Computed substitutions in a nanobody against a tetratricopeptide repeat protein from Phycisphaerae

The target is a tetratricopeptide repeat protein from Phycisphaerae, and the sequence shown may be one domain of it.

Target sequence: MSNASDRLTKLQAMLERQPGDTFTLYAIGLEYKKAGDHERAIEHLDKVIQFDPGYCYAYYQKGQILETVGDIDAAKTVYQAGIASARAKGDAHALSELQGALQMIE

The binder is a nanobody of 117 residues, numbered sequentially along its chain.

Starting binder sequence: QVQLQESGGGLVQAGGSLRLSCAASGSTFSIDLMGWYRQAPGKQRELVAVISSNGNAYADSVKGRFTISRDNAKNTVYLQMDSLRPEDTAVYYCNALSRGFYGPDYWGQGTQVTVSS

Here is the predicted structure of the unmutated complex.
């Protein structure tokens, strides 16, 4: 609980030094996900996708959060966007994982 | 799976130094954020330091005394602890945050650091 808050503060400071760093944005999103702050988690994952539309992990994590909050239709949409991104990038591993996640809720 | 193995703990006099190591093994390709936490008896686990490819950060209580560093070729993170104080006595845990599809925190078993006055 407090450990997640401590790391989040440090990651935010690191992001201020490099505002477009996609890994730092992604890590902040995961900290908010862990804390149950789903809206802020999605906000940061969306920024990851904005800076790097090929960041397939971000689509997956957003879909997982949407499933958790019960928005299954939105989860399907974001997994489908991730599948399209993985295909465009030629990332067969990401494609397989996103397809599997979509199939589990269809 | 990622396995983390800490080493370098022990007993040291106040004012002394120790260097902790944490070697990562297994599926390490997706690990970019590593760090050290510590837990003193009867206290909550607290962050000591984090390092990524893009920088590092420290708890205020250790700034200027501890240095985190990383050897990417060995998948190893280090914590150089100088000017040790009795209040630094704790079990020190290595942590790694993976960017993979399944989530995401990995923890070592911990190494004891005891600082005698």
């Amino acid at each position: 609980m407090s450990n997640a808050s401590d790391r989040l503060t440090k990651l935010q400071a690191m992001l201020e030094r490099q505002p477009g760093d996609t890994f730092t944005l992604y890590a902040i999103g995961l900290e908010y996900k862990k804390a149950g702050d789903h809206e802020r988690a999605i906000e940061h994952l969306d920024k990851v996708i904005q800076f790097d539309p090929g960041y397939c992990y971000a689509y997956y994590q957003k879909g997982q959060i949407l499933e958790t909050v019960g928005d299954i239709d939105a989860a399907k949409t974001v997994y489908q966007a991730g599948i399209a991104s993985a295909r465009a990038k030629g990332d067969a591993h990401a494609l397989s994982e996103l397809q599997g996640a979509l199939q589990m809720i269809e | 799976q990622v396995q983390l193995q800490e080493s370098g703990g022990g007993l040291v006099q106040a004012g002394g130094s120790l260097r902790l190591s944490c070697a990562a093994s297994g599926s390490t390709f997706s690990i970019d954020l590593m760090g050290w936490y510590r837990q003193a008896p009867g206290k909550q686990r607290e962050l000591v330091a984090v390092i990524s490819s893009n920088g590092n950060a420290y708890a205020d209580s250790v700034k200027g005394r501890f240095t985190i560093s990383r050897d990417n070729a060995k998948n190893t993170v280090y914590l150089q602890m100088d000017s040790l104080r009795p209040e630094d006595t704790a079990v020190y845990y290595c942590n790694a945050l993976s960017r993979g599809f399944y989530g995401p925190d990995y923890w070592g078993q911990g190494t004891q650091v005891t600082v005698s006055s």

All structures and binding outcomes reported here are computed by a structure prediction model; none has been measured in the laboratory.

The first candidate carries Y102R + P104I, both in CDR3 of the binder, and is compared with the starting design. Basically, Y102R + P104I pushes predicted binding upward, and the candidate becomes the baseline. Y102 only grazes target E97, and R102 only grazes target Q61; position 104 has no steady contact before or after. Nearby, the backbones of G100 and F101 gain hydrogen bonds to target Y26 and Q61, while L97 loses its packing on A27 and R99 its contacts with Y26. These mixed changes do not clearly explain the gain.

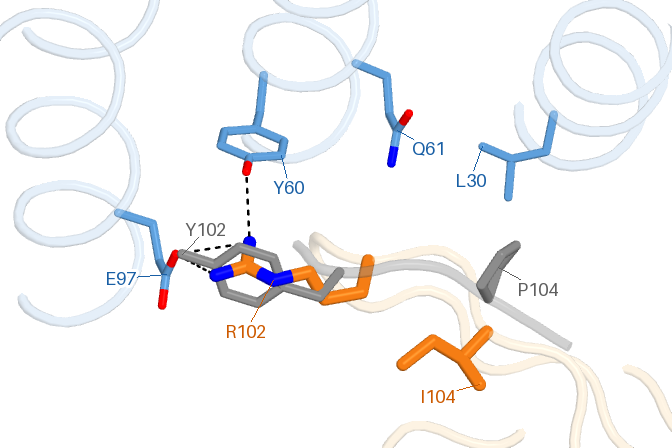
Close-up of Y102R and P104I, with the old side chains in gray, the new ones in orange and target residues L30, Y60, Q61 and E97 in blue. Only one of the repeated predictions is pictured each time, with dashes for its possible hydrogen bonds; the text follows the consensus of the predictions, so the two can differ.

The next candidate carries V50T (CDR2) + R102S (CDR3). The binder bearing V50T + R102S is predicted to underperform the running best, so the baseline is unchanged. V50 packs on target R7, whereas T50 makes only slight contact with M14. R102 and S102 both touch Q61 weakly, and F101 loses its packing on C56. The reduced packing may contribute to the decline, but the two substitutions are not separated.

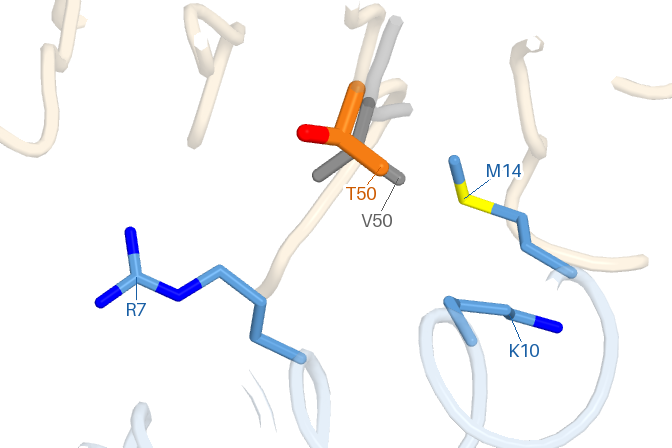
Close-up of V50T with target residues R7, K10 and M14.

Two neighboring CDR1 residues change in the following candidate, D32E + L33Y. These substitutions may render the binder, relative to the running best, more potent at binding the target, according to the prediction, and both are carried forward. E32 keeps the packing of D32 on target F23. L33 packs on R7, L11 and F23; Y33 retains L11 and F23, exchanges R7 for M14 and adds a hydrogen bond to T24. Tyrosine's combination of an aromatic ring and a polar hydroxyl plausibly suits this mixed surface, although D32E may also contribute.

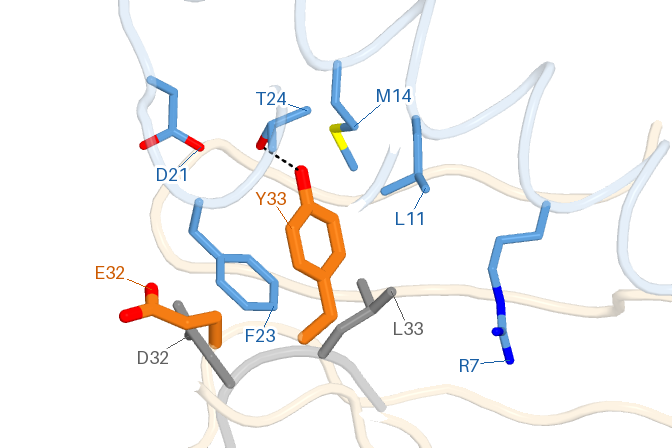
Close-up of L33Y and D32E with target residues R7, L11, M14, D21, F23 and T24.

A candidate with Y33L + R102Y + I104V returns two positions to their starting residues and shortens a third side chain. Predicted binding of this binder to the target, given these substitutions, drops, and the baseline stays. L33 loses the hydrogen bond to target T24 and the packing on M14. Y102 still packs on Y60 and hydrogen-bonds to E97, but R102's salt bridge with E97 is gone. I104 packs on F23, Y26, A27 and L30, while V104 has no steady contact. Lost nonpolar packing at position 104 is one plausible factor among several.

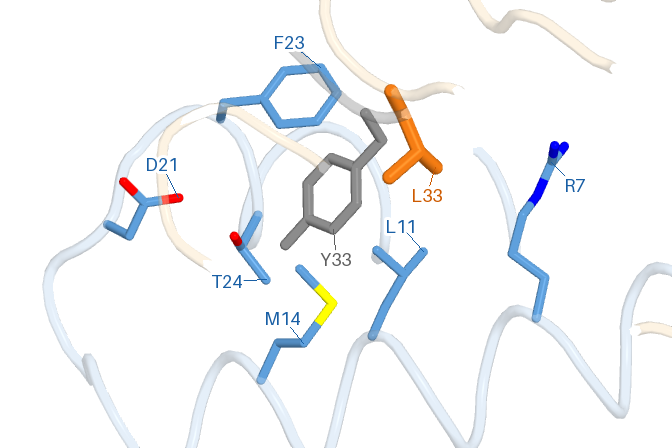
Close-up of Y33L with target residues R7, L11, M14, D21, F23 and T24.

Y33L appears again in the next candidate, now with R99V + G100F in CDR3. Computationally, the binder carrying Y33L + R99V + G100F binds unfavorably compared with the running best, and it is set aside. L33 again loses the T24 hydrogen bond. R99 packs on target F23 and Y57, V99 on F23 and Y26. F100 gains packing on Y57 and H93 but gives up the backbone hydrogen bond of G100 to Y26. R102 also loses its salt bridge with E97, so the added aromatic packing apparently does not offset the combined losses.

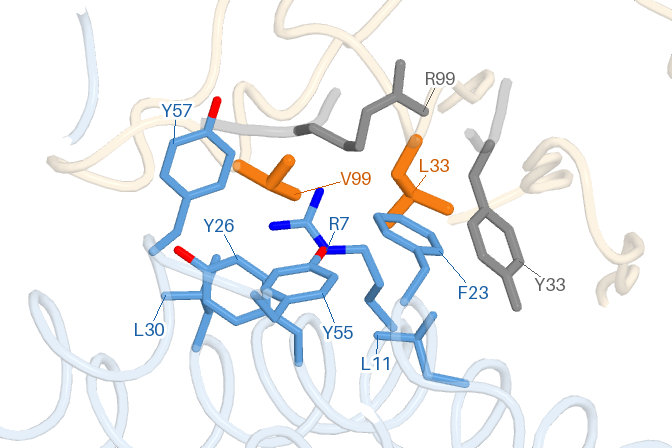
Close-up of Y33L and R99V with target residues R7, L11, F23, Y26, L30, Y55 and Y57.

The next candidate combines Y58A (CDR2) with R99F + D105E (CDR3). With Y58A + R99F + D105E in place, the target is engaged far worse than by the running best in the prediction, and the baseline holds. In the baseline, Y58 lightly touches target K10, R99 packs on F23 and Y57, and D105 forms salt bridges with R7 and K34. The model settles on no reliable arrangement for the new binder, so its replacement contacts cannot be read. E105 keeps the negative charge, which therefore does not by itself preserve binding in this combination.

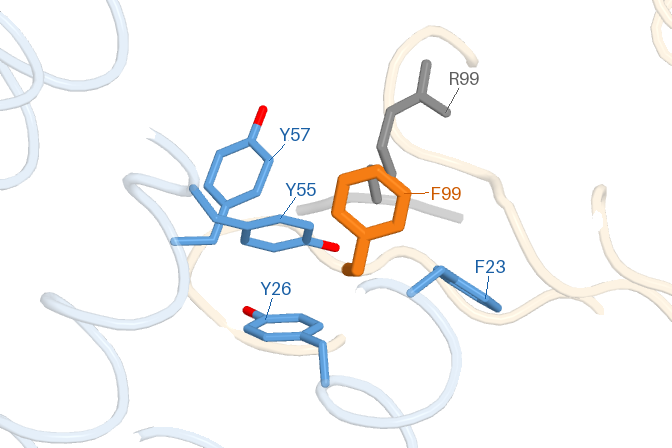
Close-up of R99F with target residues F23, Y26, Y55 and Y57.

S52H + N54G changes two CDR2 residues. Basically, S52H + N54G pushes predicted binding sharply downward, and neither substitution is kept. S52 lightly touches target M14, and H52 lightly touches Q18. N54 packs on Q18 and hydrogen-bonds to D21; G54 retains only a weak contact with Q18. Glycine has no side chain with which to replace the polar contact, a plausible reason for part of the loss.

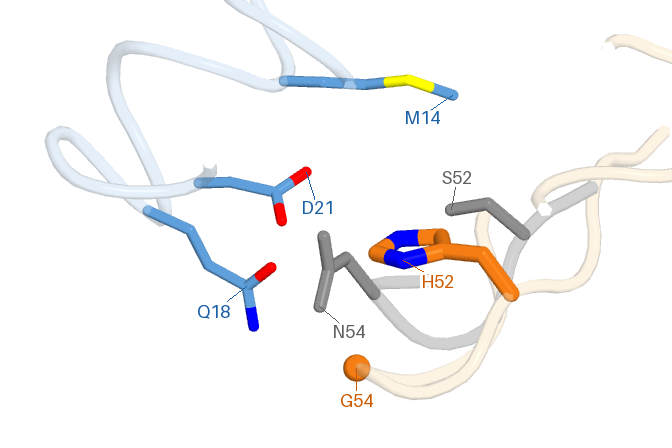
Close-up of N54G and S52H with target residues M14, Q18 and D21.

Another candidate carries G55Q + Y58R in CDR2 and R102Y in CDR3. The binder bearing G55Q + Y58R + R102Y is predicted to underperform the running best by a wide margin, and the baseline is retained. Q55 adds nothing to the slight contacts of G55 with target M14 and R17. R58 loses even the weak contact of Y58 with K10, where two positive charges may be unfavorable. Y102 packs on Y60 and E97 and hydrogen-bonds to E97, but cannot replace the salt bridge made by R102. N95 also loses its hydrogen bond to R7.

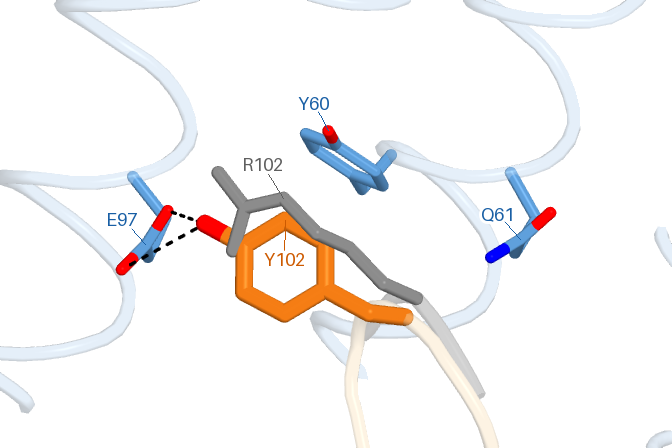
Close-up of R102Y with target residues Y60, Q61 and E97.

The following candidate carries Y33W (CDR1) + F101N + D105I (CDR3). Together they may render the binder, relative to the running best, far less potent at binding the target, as modelled, and they are not carried forward. In the baseline, F101 packs on target C56, Y57, Y60, H93, A94 and E97, while D105 pairs with R7 and K34. Asparagine is smaller and more polar than phenylalanine, and isoleucine carries no charge, so both sets of contacts are plausibly weakened. No dependable pose is available to confirm this or to isolate Y33W.

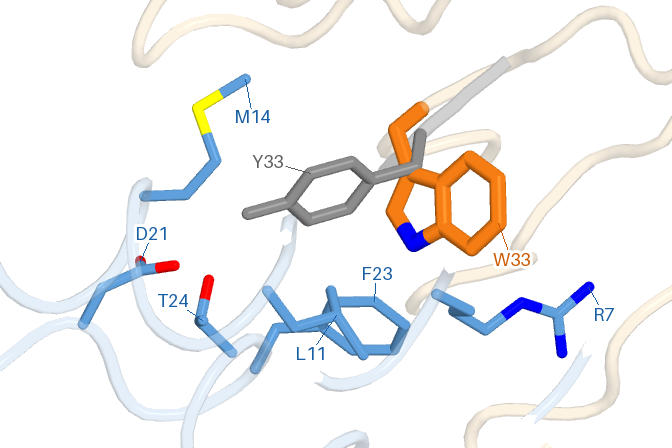
Close-up of Y33W, laid onto the earlier design's pose, with target residues R7, L11, M14, D21, F23 and T24.

N54F (CDR2) + L97K + F101H (CDR3) come together next. Predicted binding of this binder to the target, given N54F + L97K + F101H, drops steeply, leaving the baseline in place. N54 contacts target Q18 and D21, L97 packs on R7 and F23, and F101 covers the broad patch from C56 to E97. Lysine places a positive charge where L97 sits beside the positively charged R7, a plausible source of repulsion. The new contacts remain unresolved, and the three effects cannot be divided.

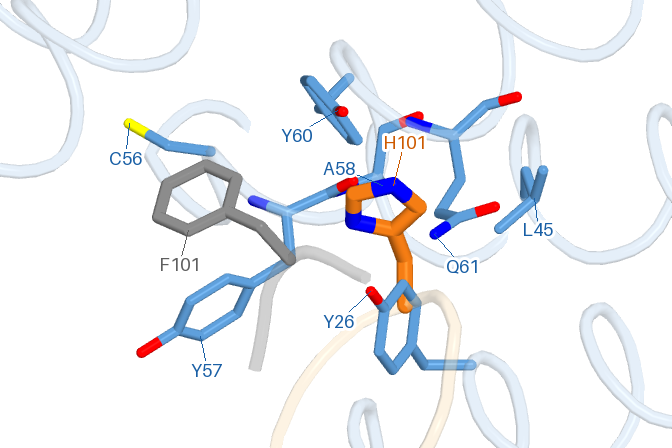
Close-up of F101H, laid onto the earlier design's pose, with target residues Y26, L45, C56, Y57, A58, Y60 and Q61.

The next candidate carries S98R + F101L, both in CDR3. Computationally, the binder carrying S98R + F101L binds very unfavorably compared with the running best, and the baseline is unchanged. S98 only brushes target F23, whereas F101 has extensive packing and a backbone hydrogen bond to Q61. Leucine is nonpolar but lacks the aromatic ring, which may leave the patch less well filled. The model gives no trustworthy pose, and S98R could also contribute.

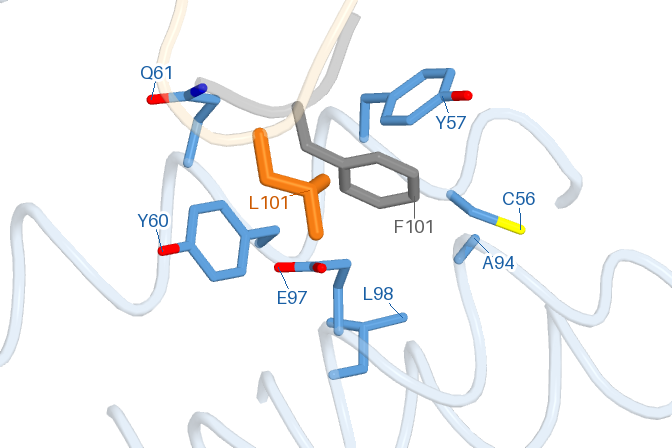
Close-up of F101L with target residues C56, Y57, Y60, Q61, A94, E97 and L98.

A candidate with Y33N (CDR1) + S98M (CDR3) follows. With Y33N + S98M in place, the target is engaged much worse than by the running best, by prediction, and both substitutions are dropped. Y33 packs on target L11, M14 and F23 and hydrogen-bonds to T24. Asparagine is polar but lacks the aromatic ring, so the loss of packing is a plausible factor. The variant's contacts are not resolved with confidence, and the effect of S98M is not isolated.

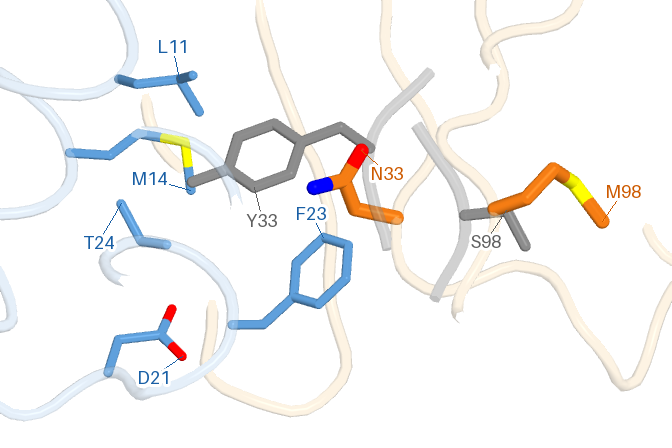
Close-up of Y33N and S98M with target residues L11, M14, D21, F23 and T24.

The next candidate combines E32Q (CDR1), S52M (CDR2) and F101L (CDR3). Basically, E32Q + S52M + F101L pushes predicted binding far downward, and the baseline remains. Q32 still packs on target F23, and M52 gains packing on L11, M14, F23 and T24. L101, however, packs only on H93, and Y33 loses its hydrogen bond to T24. The new contacts around M52 evidently do not compensate, and the smaller leucine's reduced coverage is a likely contributor.

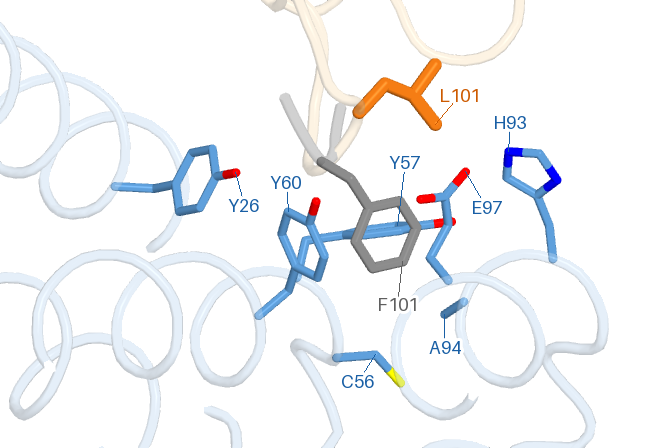
Close-up of F101L with target residues Y26, C56, Y57, Y60, H93, A94 and E97.

N95D + F101M alters two CDR3 residues. The binder bearing N95D + F101M is predicted to underperform the running best heavily, so it does not replace the baseline. N95 hydrogen-bonds to target R7, and F101 packs across C56, Y57, Y60, H93, A94 and E97. Aspartate could in principle pair with positively charged R7, yet any such benefit does not rescue this candidate. Methionine is nonpolar but not aromatic, which may matter at 101; no reliable pose shows the new contacts.

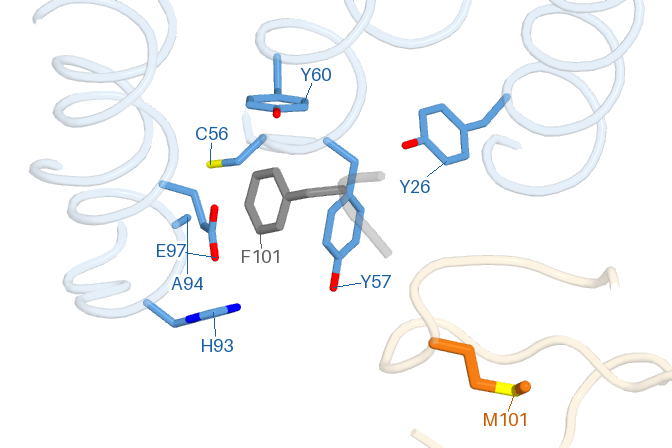
Close-up of F101M, laid onto the earlier design's pose, with target residues Y26, C56, Y57, Y60, H93, A94 and E97.

Another three-part candidate carries Y33W (CDR1) + F101L + R102P (CDR3). These substitutions may render the binder, relative to the running best, far less potent at binding the target, in the model's estimate, and none is retained. R102 packs on and hydrogen-bonds to target Y60 and forms a salt bridge with E97. Proline has no charge with which to maintain that salt bridge, a plausible part of the loss. Y33W and F101L change two other contact sites at once, and the resulting pose is too uncertain to apportion the effect.

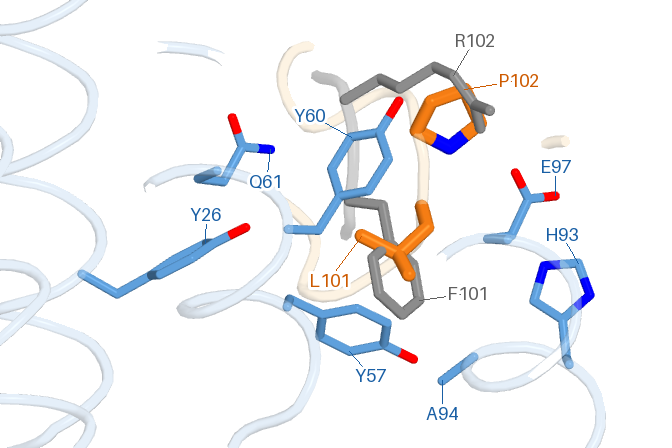
Close-up of F101L and R102P with target residues Y26, Y57, Y60, Q61, H93, A94 and E97.

The next candidate spans all three loops with Y33L + N54G + F101R. Predicted binding of this binder to the target, given Y33L + N54G + F101R, drops, and the baseline stands. L33 loses the T24 hydrogen bond, and G54 makes only weak contacts. R101 gains a salt bridge with target E97 and keeps the backbone hydrogen bond to Q61, but its packing shrinks to Y60 and E97. The added charge pairing apparently does not compensate for the combined losses.

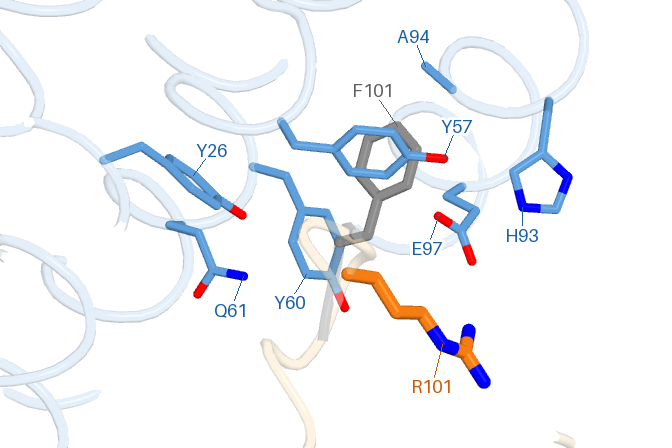
Close-up of F101R with target residues Y26, Y57, Y60, Q61, H93, A94 and E97.

S52H + S53K + G55V changes three CDR2 residues. Computationally, the binder carrying S52H + S53K + G55V binds favorably compared with the running best and becomes the new baseline. H52 makes light contacts with target M14, Q18, D21 and T24. K53, where serine had no steady contact, forms a salt bridge with D21, and V55 packs on M14, R17 and Q18. These gains outnumber the losses, which include N54's hydrogen bond to D21 and I104's packing on F23 and Y26. The opposite charges of K53 and D21 plausibly help, though no single substitution is isolated.

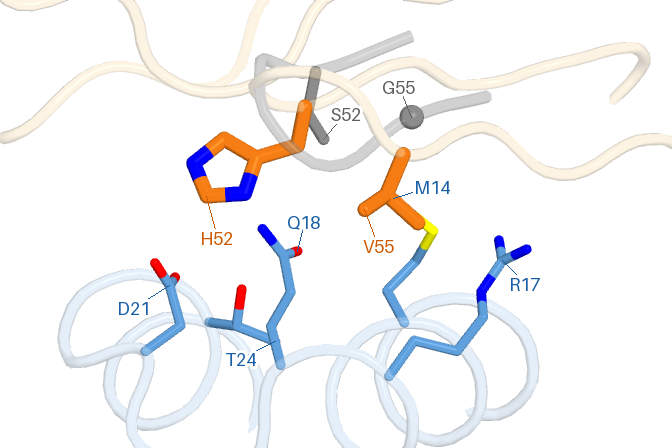
Close-up of G55V and S52H with target residues M14, R17, Q18, D21 and T24.

The last candidate carries Y33E (CDR1) + G100P (CDR3) on this new baseline. With Y33E + G100P in place, the target is predicted to be engaged far worse than by the running best, and the baseline is kept. Y33 packs on target L11, M14, F23 and T24 and hydrogen-bonds to T24, while the backbone of G100 hydrogen-bonds to Y26. Glutamate places a charge against a largely nonpolar surface, a plausible penalty. The pose is unresolved, and G100P may also contribute.

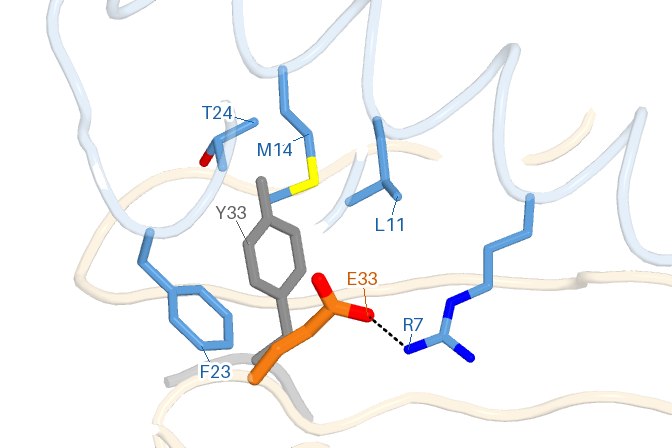
Close-up of Y33E with target residues R7, L11, M14, F23 and T24.

The overall best is therefore the candidate that introduced S52H + S53K + G55V, which also carries Y102R, P104I, D32E and L33Y. It is predicted to bind far better than the starting design, with a confidently modelled interface.

Best binder sequence: QVQLQESGGGLVQAGGSLRLSCAASGSTFSIEYMGWYRQAPGKQRELVAVIHKNVNAYADSVKGRFTISRDNAKNTVYLQMDSLRPEDTAVYYCNALSRGFRGIDYWGQGTQVTVSS

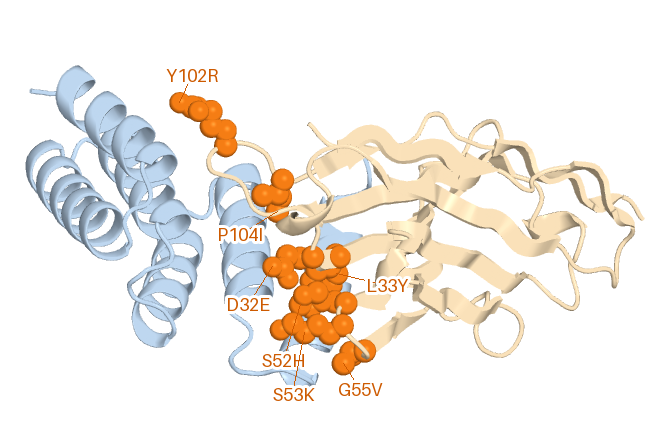
The whole final complex, with the target in pale blue, the binder in pale orange and the side chains that differ from the start as orange spheres.

The predictions favor a binder that presents an aromatic residue at each of two main contact sites. At position 101, phenylalanine covers target C56, Y57, Y60, H93, A94 and E97. Every candidate replacing it, with asparagine, histidine, leucine, methionine or arginine, is predicted to be worse, though always alongside other substitutions. At position 33, tyrosine combines packing on L11, M14 and F23 with a hydrogen bond to T24. Leucine, tryptophan, asparagine and glutamate all accompany declines there, again never alone.

Charge appears useful where the target offers a partner. R102 pairs with E97 and also contacts Y60, and candidates with serine, tyrosine or proline at 102 all fare worse. D105 pairs with R7; both glutamate and isoleucine there accompany large losses, so charge alone may not suffice. K53 opposite D21 belongs to a favorable combination. In the same part of CDR2, V55 adds nonpolar packing on M14, R17 and Q18, whereas glutamine at 55 appears in a much weaker candidate.

The predictions advise against trimming F101 or making it polar, removing the aromatic ring or hydroxyl of Y33, and giving up the positive charge of R102. They also urge caution with glycine at 54, present in two weaker candidates, and with changes to G100, whose backbone contacts Y26. H52 occurs in both a much weaker and an improved candidate, so its effect depends on its companions or is small. Because most substitutions were combined, these preferences are best read as probable contributions rather than isolated effects.